Biochemist: Which surface of the target does the binder cover? The target is a ribbon-helix-helix domain-containing protein from Alphaproteobacteria, and the binder is a nanobody, numbered sequentially along its chain rather than by an antibody scheme.

Target: MTRPVKRSLTLRGHRTSVSLEDDFWRAFREIAEEKELPINALAAEIDAQRDLQAGLATAIRLYVLNHYRNKSAPS

Starting nanobody: QVQLQESGGGLVQAGGSLRLSCVASGRISDSNAMVWFRQAPGKERKFVAAILGDVTNYAESVKGRFTISRDNAKNTVHLQMNSLKPEDTAVYYCHSFNFRTKQEYWGKGTQVTVSS

Computed backbone of the complex, before any changes:
């Protein structure tokens, strides 16, 4: 896993940043493209649904993991 | 080409513990998600636990009882299963998915049987 890099996002008009590794960030962008959503819109959805004890970067990592997990074994 | 080999399955009484291992033969990087699935007879394969880097995730039915971990030096992923129940009886499969290459691999599975 490469080092986390600070990534800029805009959530509902507010700028924020997350530190994500290149492979996670690339996978996240690919998921947004697959869903035909702007990356900021997908991030806003994740932010709205996340556990308040988890940071946004962690929530995005979990989202990426769950997306590919669900592709491998639907249940 | 990566080959995955599970071990550590067997017969155990309810309330007992087992530790599963999955050894990869070939290059596995931190870009690989390592996942445990299980399949009970006549049922679909179901998610159990996953690890990618330092991030872990668990099926609700196993939270607090199972722990996934990885040993990068040995190319191995473990599943520590505590407080086992008869409903945990299944063939447990190791799965690897690489986010960069989109390649995925499956092990052949190891049987876990929990008797009452």
């Amino acid at each position: 896993m490469t080092r986390p890099v600070k990534r800029s996002l805009t959530l509902r008009g507010h700028r924020t940043s997350v530190s994500l590794e290149d492979d996670f960030w690339r996978a996240f962008r690919e998921i947004a493209e697959e869903k035909e959503l702007p990356i900021n819109a997908l991030a806003a959805e994740i932010d709205a649904q996340r556990d308040l004890q988890a940071g946004l970067a962690t929530a995005i990592r979990l989202y990426v993991l769950n997306h590919y997990r669900n592709k491998s074994a639907p249940s | 080409q990566v080959q995955l080999q599970e071990s550590g399955g067997g017969l155990v009484q309810a309330g007992g513990s087992l530790r599963l291992s999955c050894v990869a033969s070939g290059r596995i990087s931190d870009s690989n998600a390592m996942v445990w699935f299980r399949q009970a007879p006549g049922k679909e394969r179901k998610f159990v636990a996953a690890i990618l880097g330092d991030v872990t995730n668990y099926a609700e039915s196993v939270k607090g009882r199972f722990t996934i971990s990885r040993d990068n030096a040995k190319n191995t992923v473990h599943l520590q299963m505590n407080s086992l129940k008869p409903e945990d009886t299944a063939v447990y499969y190791c799965h690897s998915f690489n986010f960069r290459t989109k390649q995925e691999y499956w092990g052949k599975g190891t049987q876990v049987t929990v008797s009452s």

Structural biologist: It covers a mostly helical surface. The target's F24, A27, L62, L65 and Y68 offer hydrophobic contacts, bordered by D23, R26, E30, R61, N66, R69 and S72. The nanobody meets it mainly through CDR2 and CDR3. All structures and effects on binding here are computed, not measured. Each variant is built on the best design so far, the incumbent, and compared with it.

Biochemist: What does V55W/N57D do in CDR2?

Structural biologist: Predicted binding is weaker. The binder's V55 rests against the target's R61 and L62, while its N57 touches L62 and hydrogen-bonds to N66. The variant has no reliable placement, so its contacts are unknown. The bulky tryptophan or the new charge could be responsible. The starting design stays.

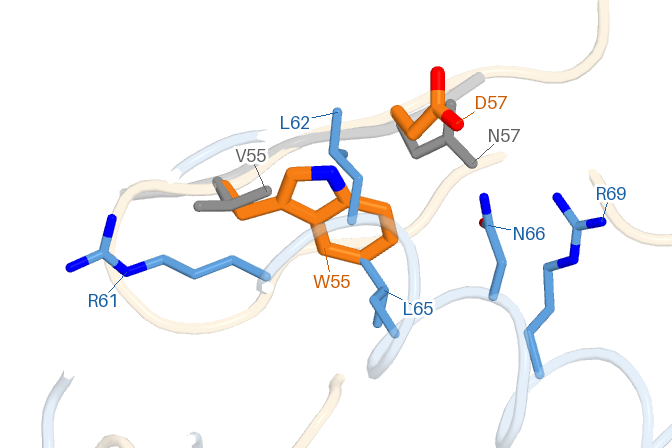
V55W/N57D laid onto the earlier pose near target R61, L62, L65, N66 and R69, with old side chains gray, new ones orange and target residues blue. The close-ups each come from a single predicted structure, whose polar contacts are dashed; the text counts only contacts that most of the models share.

Biochemist: And D30S/N57S, in CDR1 and CDR2?

Structural biologist: This pair outperforms the start in silico and becomes the incumbent. The binder's D30 touched the target's M1, whereas serine makes no consistent contact in this model. At 57, serine gives up the contact with target L62 but preserves the hydrogen bond to N66. A small polar group seems sufficient there, though neither mutation can take the credit alone.

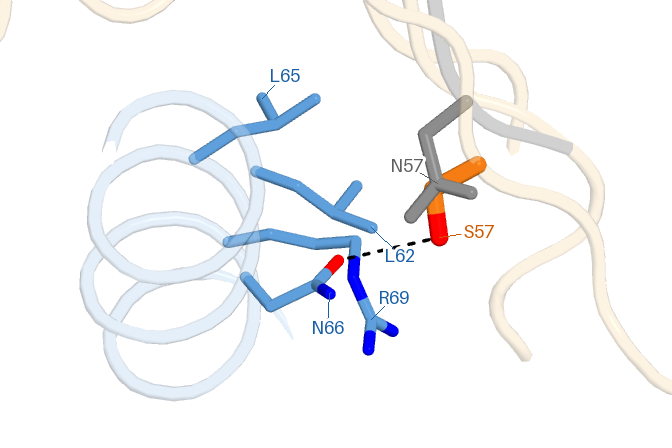
N57S with target L62, L65, N66 and R69.

Biochemist: How does T56P fare, in CDR2?

Structural biologist: It is computed to be strongly unfavorable. The binder's T56 only grazes the target's L62, yet with proline the complex cannot be modelled with confidence. Proline restricts the backbone and removes its amide hydrogen, so it may distort the segment carrying the binder's V55 and S57.

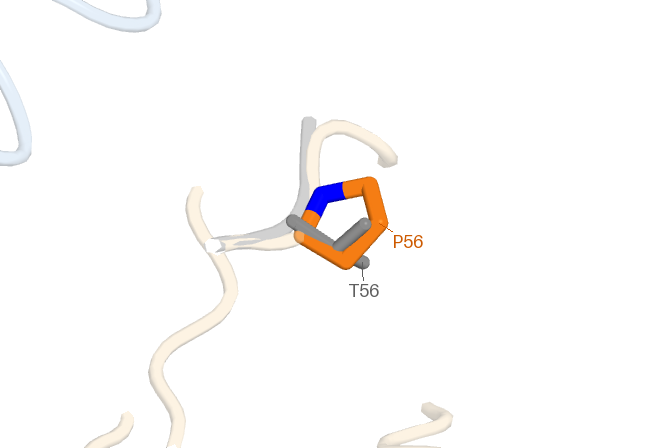
T56P laid onto the earlier pose, with no target residue close enough to draw.

Biochemist: Moving to CDR3, what about R100W?

Structural biologist: The variant is far inferior by the score. The binder's R100 lies against the target's D23 and forms a salt bridge with it, although the like-charged R26 is close. Tryptophan yields no dependable pose. It cannot pair with a carboxylate, and its large, rigid ring may fit this polar edge poorly.

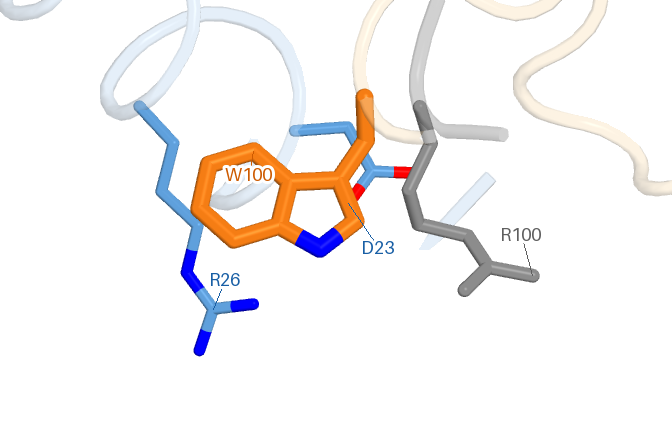
R100W with target D23 and R26.

Biochemist: What happens next door with F99R?

Structural biologist: Predicted binding is much weaker. The binder's F99 nestles among the target's D23, F24, A27 and Y68, and the arginine variant has no trustworthy pose. My inference is that this largely nonpolar site cannot repay the cost of stripping water from a charged group, even with acidic residues nearby.

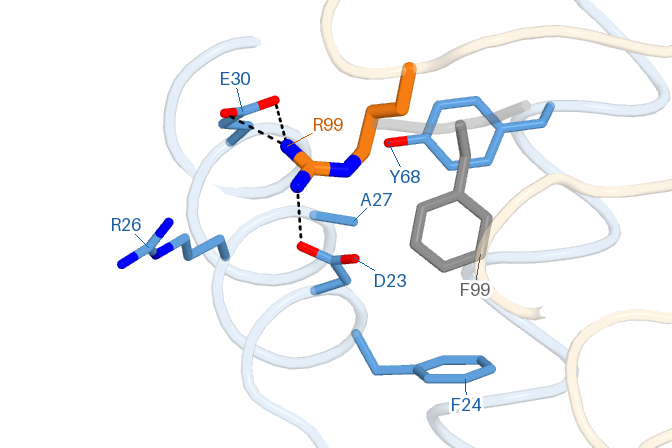
F99R with target D23, F24, R26, A27, E30 and Y68.

Biochemist: And F97Y, also in CDR3?

Structural biologist: It underperforms the incumbent in silico. Either ring at binder position 97 lies against the target's Y68, so the contacts don't explain the loss. The added hydroxyl gains no modelled hydrogen bond to the target.

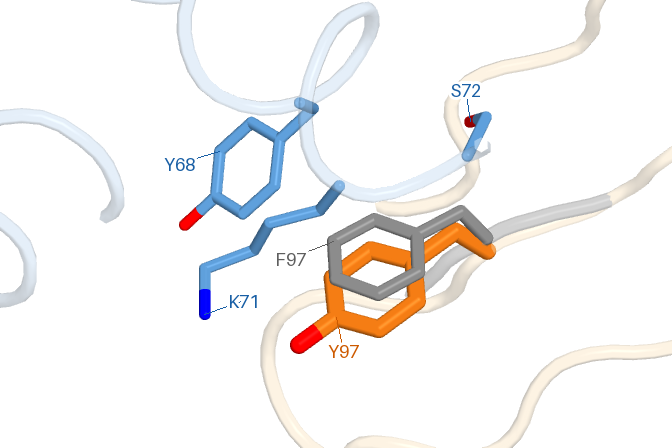
F97Y with target Y68, K71 and S72, the old binder laid onto the new pose.

Biochemist: What does F99N give?

Structural biologist: A design that is far inferior by the score. The binder's phenylalanine covered the target's D23, F24, A27 and Y68, and with asparagine the binder's position becomes uncertain. A short polar amide probably replaces little of that hydrophobic surface, so the incumbent stands.

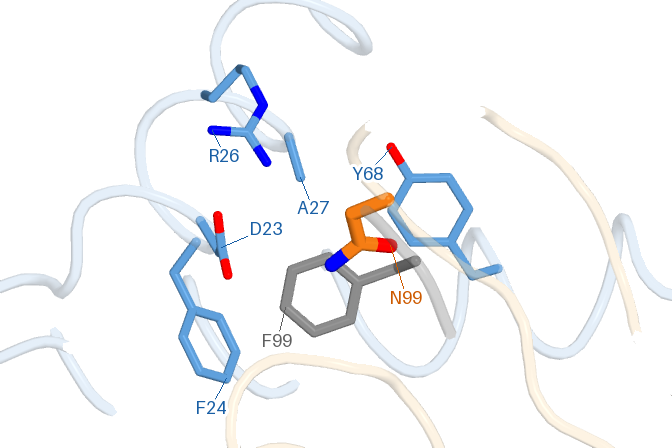
F99N with target D23, F24, R26, A27 and Y68.

Biochemist: And F99I?

Structural biologist: Predicted binding is much stronger, and I99 joins S30 and S57 in the incumbent. Isoleucine touches the same target residues as phenylalanine: D23, F24, A27 and Y68. The partners alone therefore don't explain the gain. A compact, branched hydrocarbon may fit between them better than a broad, flat ring.

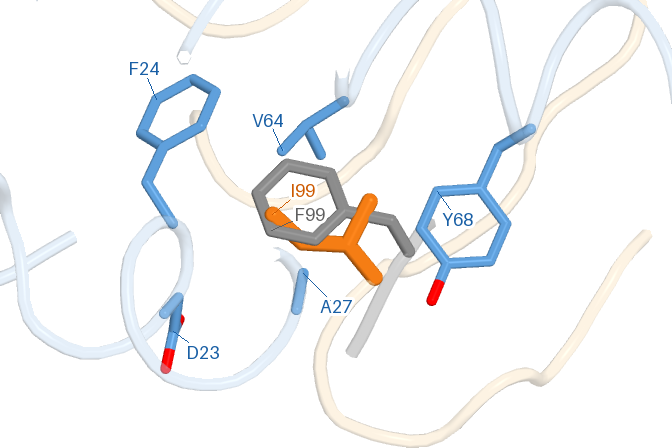
F99I with target D23, F24, A27, V64 and Y68.

Biochemist: How about H95Y, at the base of CDR3?

Structural biologist: It is computed to be unfavorable. The binder's H95 both touches the target's S72 and hydrogen-bonds to it. Tyrosine retains the contact but loses the bond, plausibly because its hydroxyl sits farther out than histidine's ring nitrogens.

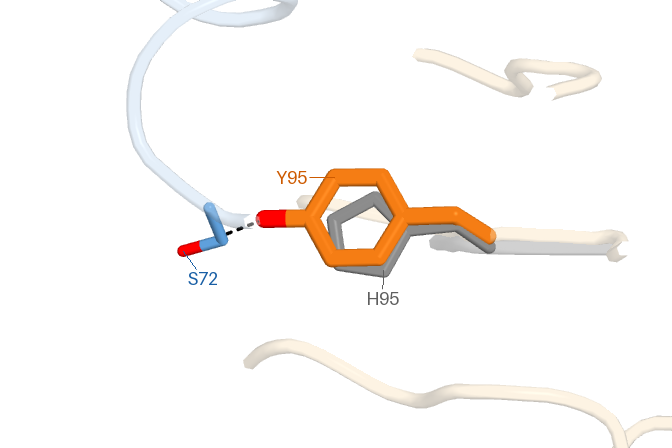
H95Y with target S72.

Biochemist: What comes of L52I/R100N, across CDR2 and CDR3?

Structural biologist: Predicted binding is essentially unchanged, so the incumbent stays. Like leucine, the binder's I52 meets the target's F24 and L65, and it also reaches M1. The binder's N100 maintains arginine's contact with target D23 and hydrogen-bonds to its backbone. Elsewhere, binder S31 gains packing against D23, and binder I99 against target V64. Both mutations may be tolerated, or one may offset the other.

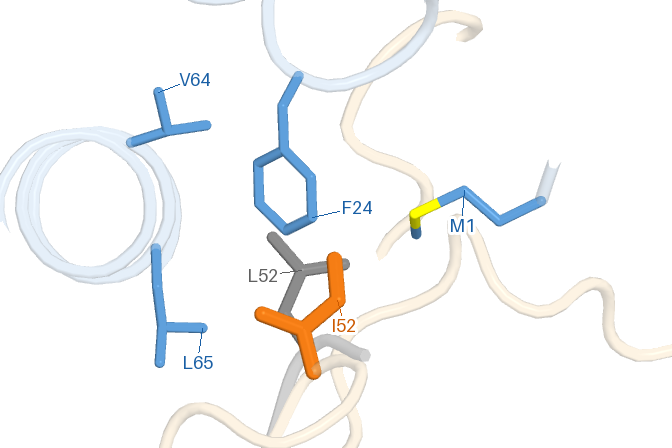
L52I with target M1, F24, V64 and L65.

Biochemist: What about L52A alone?

Structural biologist: It underperforms by a wide margin in silico. The binder's leucine spans the target's F24 and L65, but alanine reaches only L65. The binder's I99 also loses its contact with target Y68, which suggests that position 52 helps seat CDR3 as well as covering its own patch.

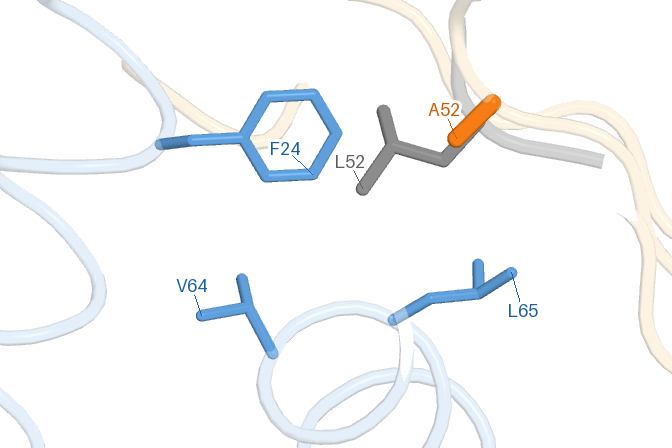
L52A with target F24, V64 and L65.

Biochemist: And L52F?

Structural biologist: That is computed to be strongly unfavorable. Phenylalanine still meets the target's F24 and L65 and adds M1. However, the binder's R100 now sits near the like-charged target R26, and framework residues R45 and W106 lose touch with target P74. The ring may be too large, shifting the whole nanobody.

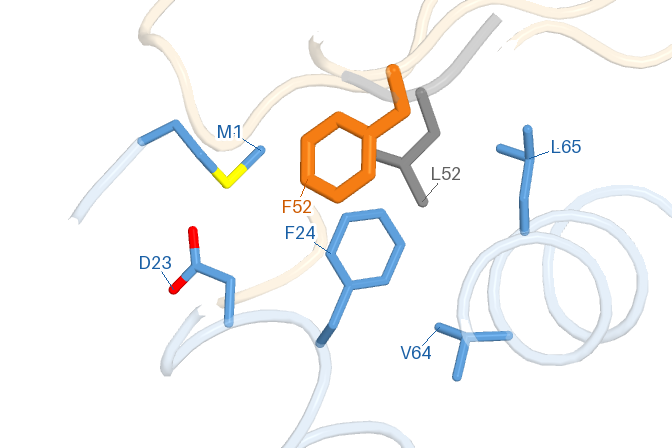
L52F with target M1, D23, F24, V64 and L65.

Biochemist: Back in CDR3, how does F97S do?

Structural biologist: Predicted binding is weaker. The binder's phenylalanine leans on the target's Y68, which serine scarcely reaches, and binder W106 loses its contact with target P74. Serine presumably offers too little surface to replace the contact between aromatic rings.

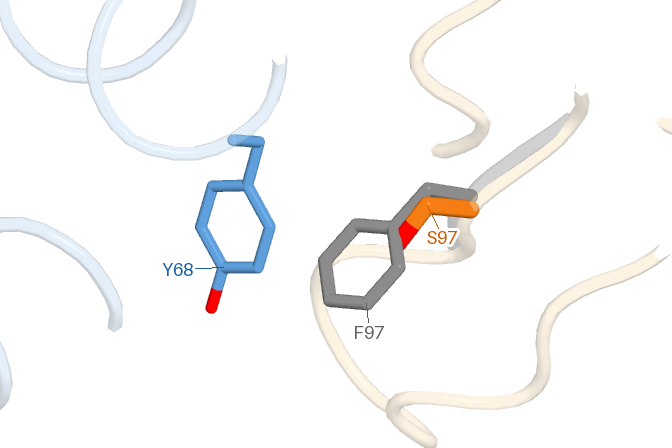
F97S with target Y68.

Biochemist: What is the effect of T56I?

Structural biologist: The variant is superior by the score, so I56 is carried forward. Both threonine and isoleucine only brush the target's L62 and L65, while the binder's W106 trades target P74 for S72. These contacts don't clearly explain the gain. Isoleucine retains threonine's branching and, unlike proline, its backbone amide hydrogen, so it may preserve the local shape while adding nonpolar surface.

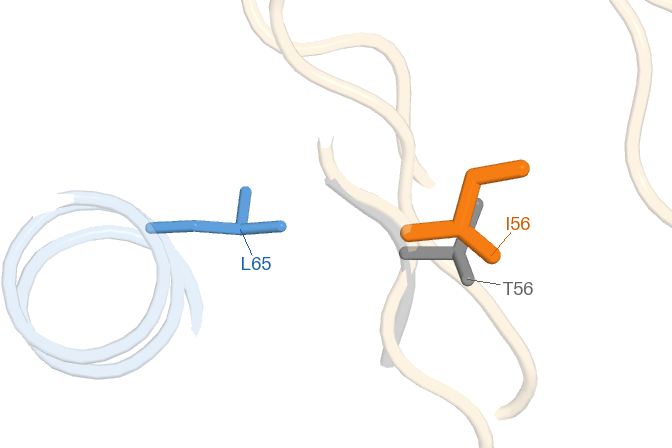
T56I with target L65.

Biochemist: And I99Y, on that background?

Structural biologist: Predicted binding is much weaker. The binder's I99 contacts the target's D23, F24, A27, V64 and Y68, and tyrosine loses F24 and V64. Binder S57 gains a hydrogen bond to target R69, but other contacts go: binder S30's hydrogen bond to the M1 backbone, F37's contact with target S72, and K102's with target Y68. A long ring with a polar tip seems unable to settle as isoleucine does.

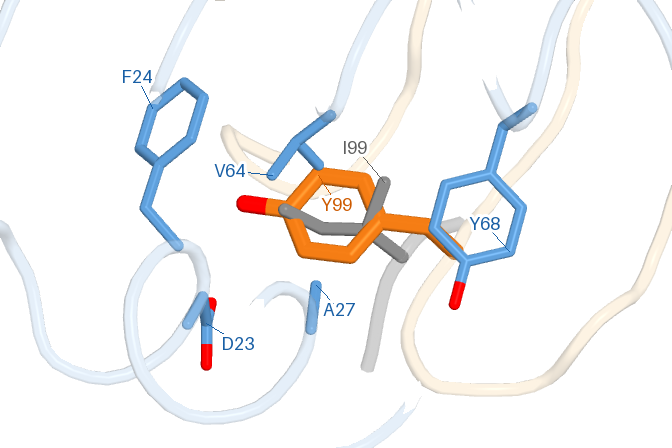
I99Y with target D23, F24, A27, V64 and Y68.

Biochemist: What does S31D do in CDR1?

Structural biologist: It is inferior by the score. The binder's S31 hydrogen-bonds to the target's D23, whereas aspartate puts a negative charge against that carboxylate. The binder's R100 also loses its salt bridge to D23, and its I99 loses target F24. Charge repulsion is the likely cause.

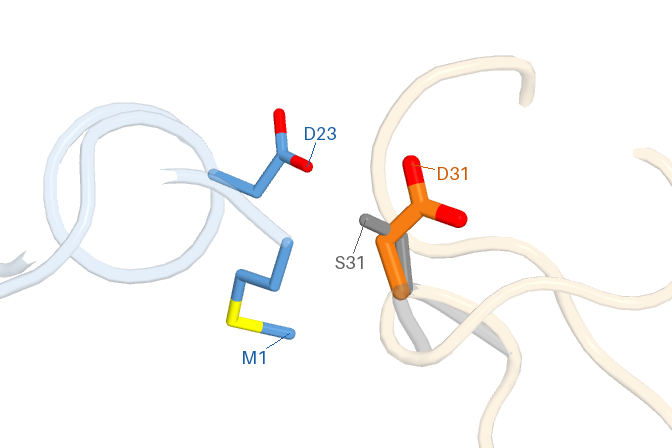
S31D with target M1 and D23.

Biochemist: How does I51V/V55A fare in CDR2?

Structural biologist: The pair underperforms in silico. Binder position 51 only skims the target's L65 before and after, and alanine at 55 still meets target R61 and L62. With the partners unchanged, smaller side chains may simply pack less fully, but I can't assign the loss to either mutation.

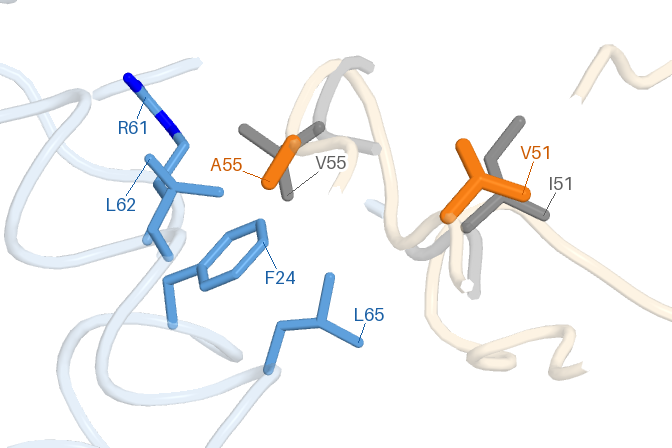
I51V/V55A with target F24, R61, L62 and L65.

Biochemist: And L52V?

Structural biologist: It is computed to be unfavorable. Valine retains leucine's contacts with the target's F24 and L65, and binder E104 gains a hydrogen bond to target S72. As with alanine, though, binder I99 loses target Y68. Valine appears to have suitable chemistry but too little reach.

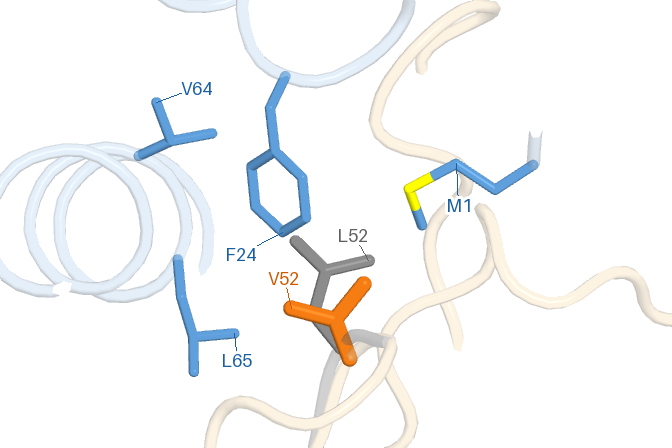
L52V with target M1, F24, V64 and L65.

Biochemist: What about L52T?

Structural biologist: Predicted binding is much weaker. Of leucine's partners on the target, threonine retains F24 but loses L65. Binder S31 gains packing against target D23, but binder S30 loses its bond to the M1 backbone and I99 loses target Y68. Threonine is about valine's size, so its hydroxyl probably adds a penalty on this hydrophobic patch.

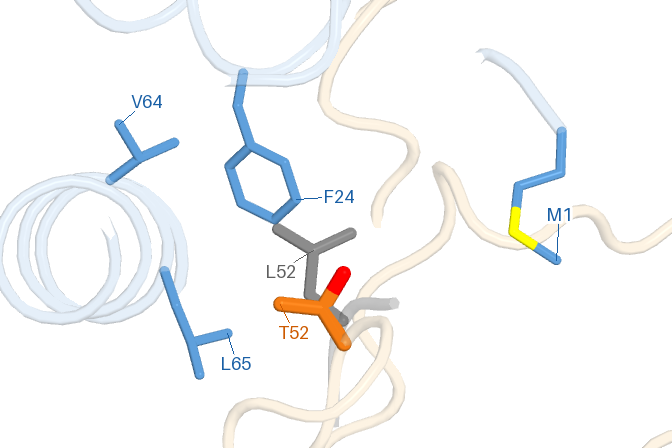
L52T with target M1, F24, V64 and L65.

Biochemist: Which design comes out on top?

Structural biologist: The one carrying D30S/T56I/N57S/F99I. Its interface is modelled with confidence, and its predicted binding is much stronger than the starting design's.

Final nanobody: QVQLQESGGGLVQAGGSLRLSCVASGRISSSNAMVWFRQAPGKERKFVAAILGDVISYAESVKGRFTISRDNAKNTVHLQMNSLKPEDTAVYYCHSFNIRTKQEYWGKGTQVTVSS

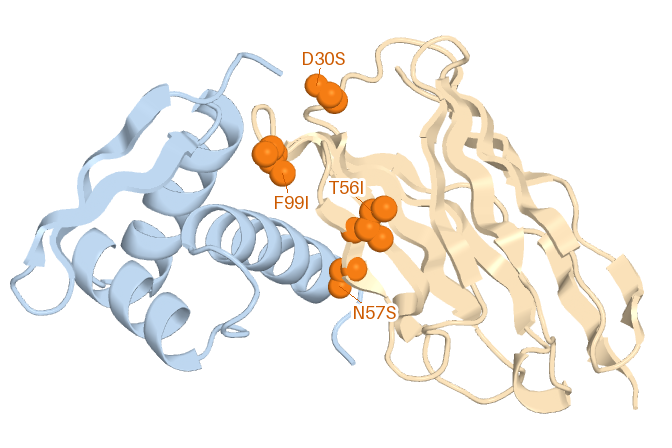
The whole final complex, with the target pale blue, the binder pale orange and side chains that differ from the start as orange spheres.

Biochemist: So what does this target want from a binder?

Structural biologist: The predictions favor medium-sized aliphatic side chains at the center. Binder position 99 does best with isoleucine against the target's F24, A27, V64 and Y68, and position 52 with leucine across F24 and L65. Isoleucine at 52 may be tolerated, but appears only alongside another mutation. Around these, the favored design sets F97 against target Y68 and V55 against target R61 and L62, with isoleucine at 56.

At the rim, the predictions favor matched polar groups. The binder's S31 and R100 pair with target D23, though R100 may be replaceable by asparagine. Its K102 pairs with target E30, S57 with target N66, and H95 with target S72.

They disfavor aromatic, charged or polar replacements for I99, and shorter, polar or aromatic ones for L52. Also avoid proline at 56, tryptophan at 100, tyrosine at 95, tyrosine or serine at 97, and a negative charge at 31 facing the target's D23.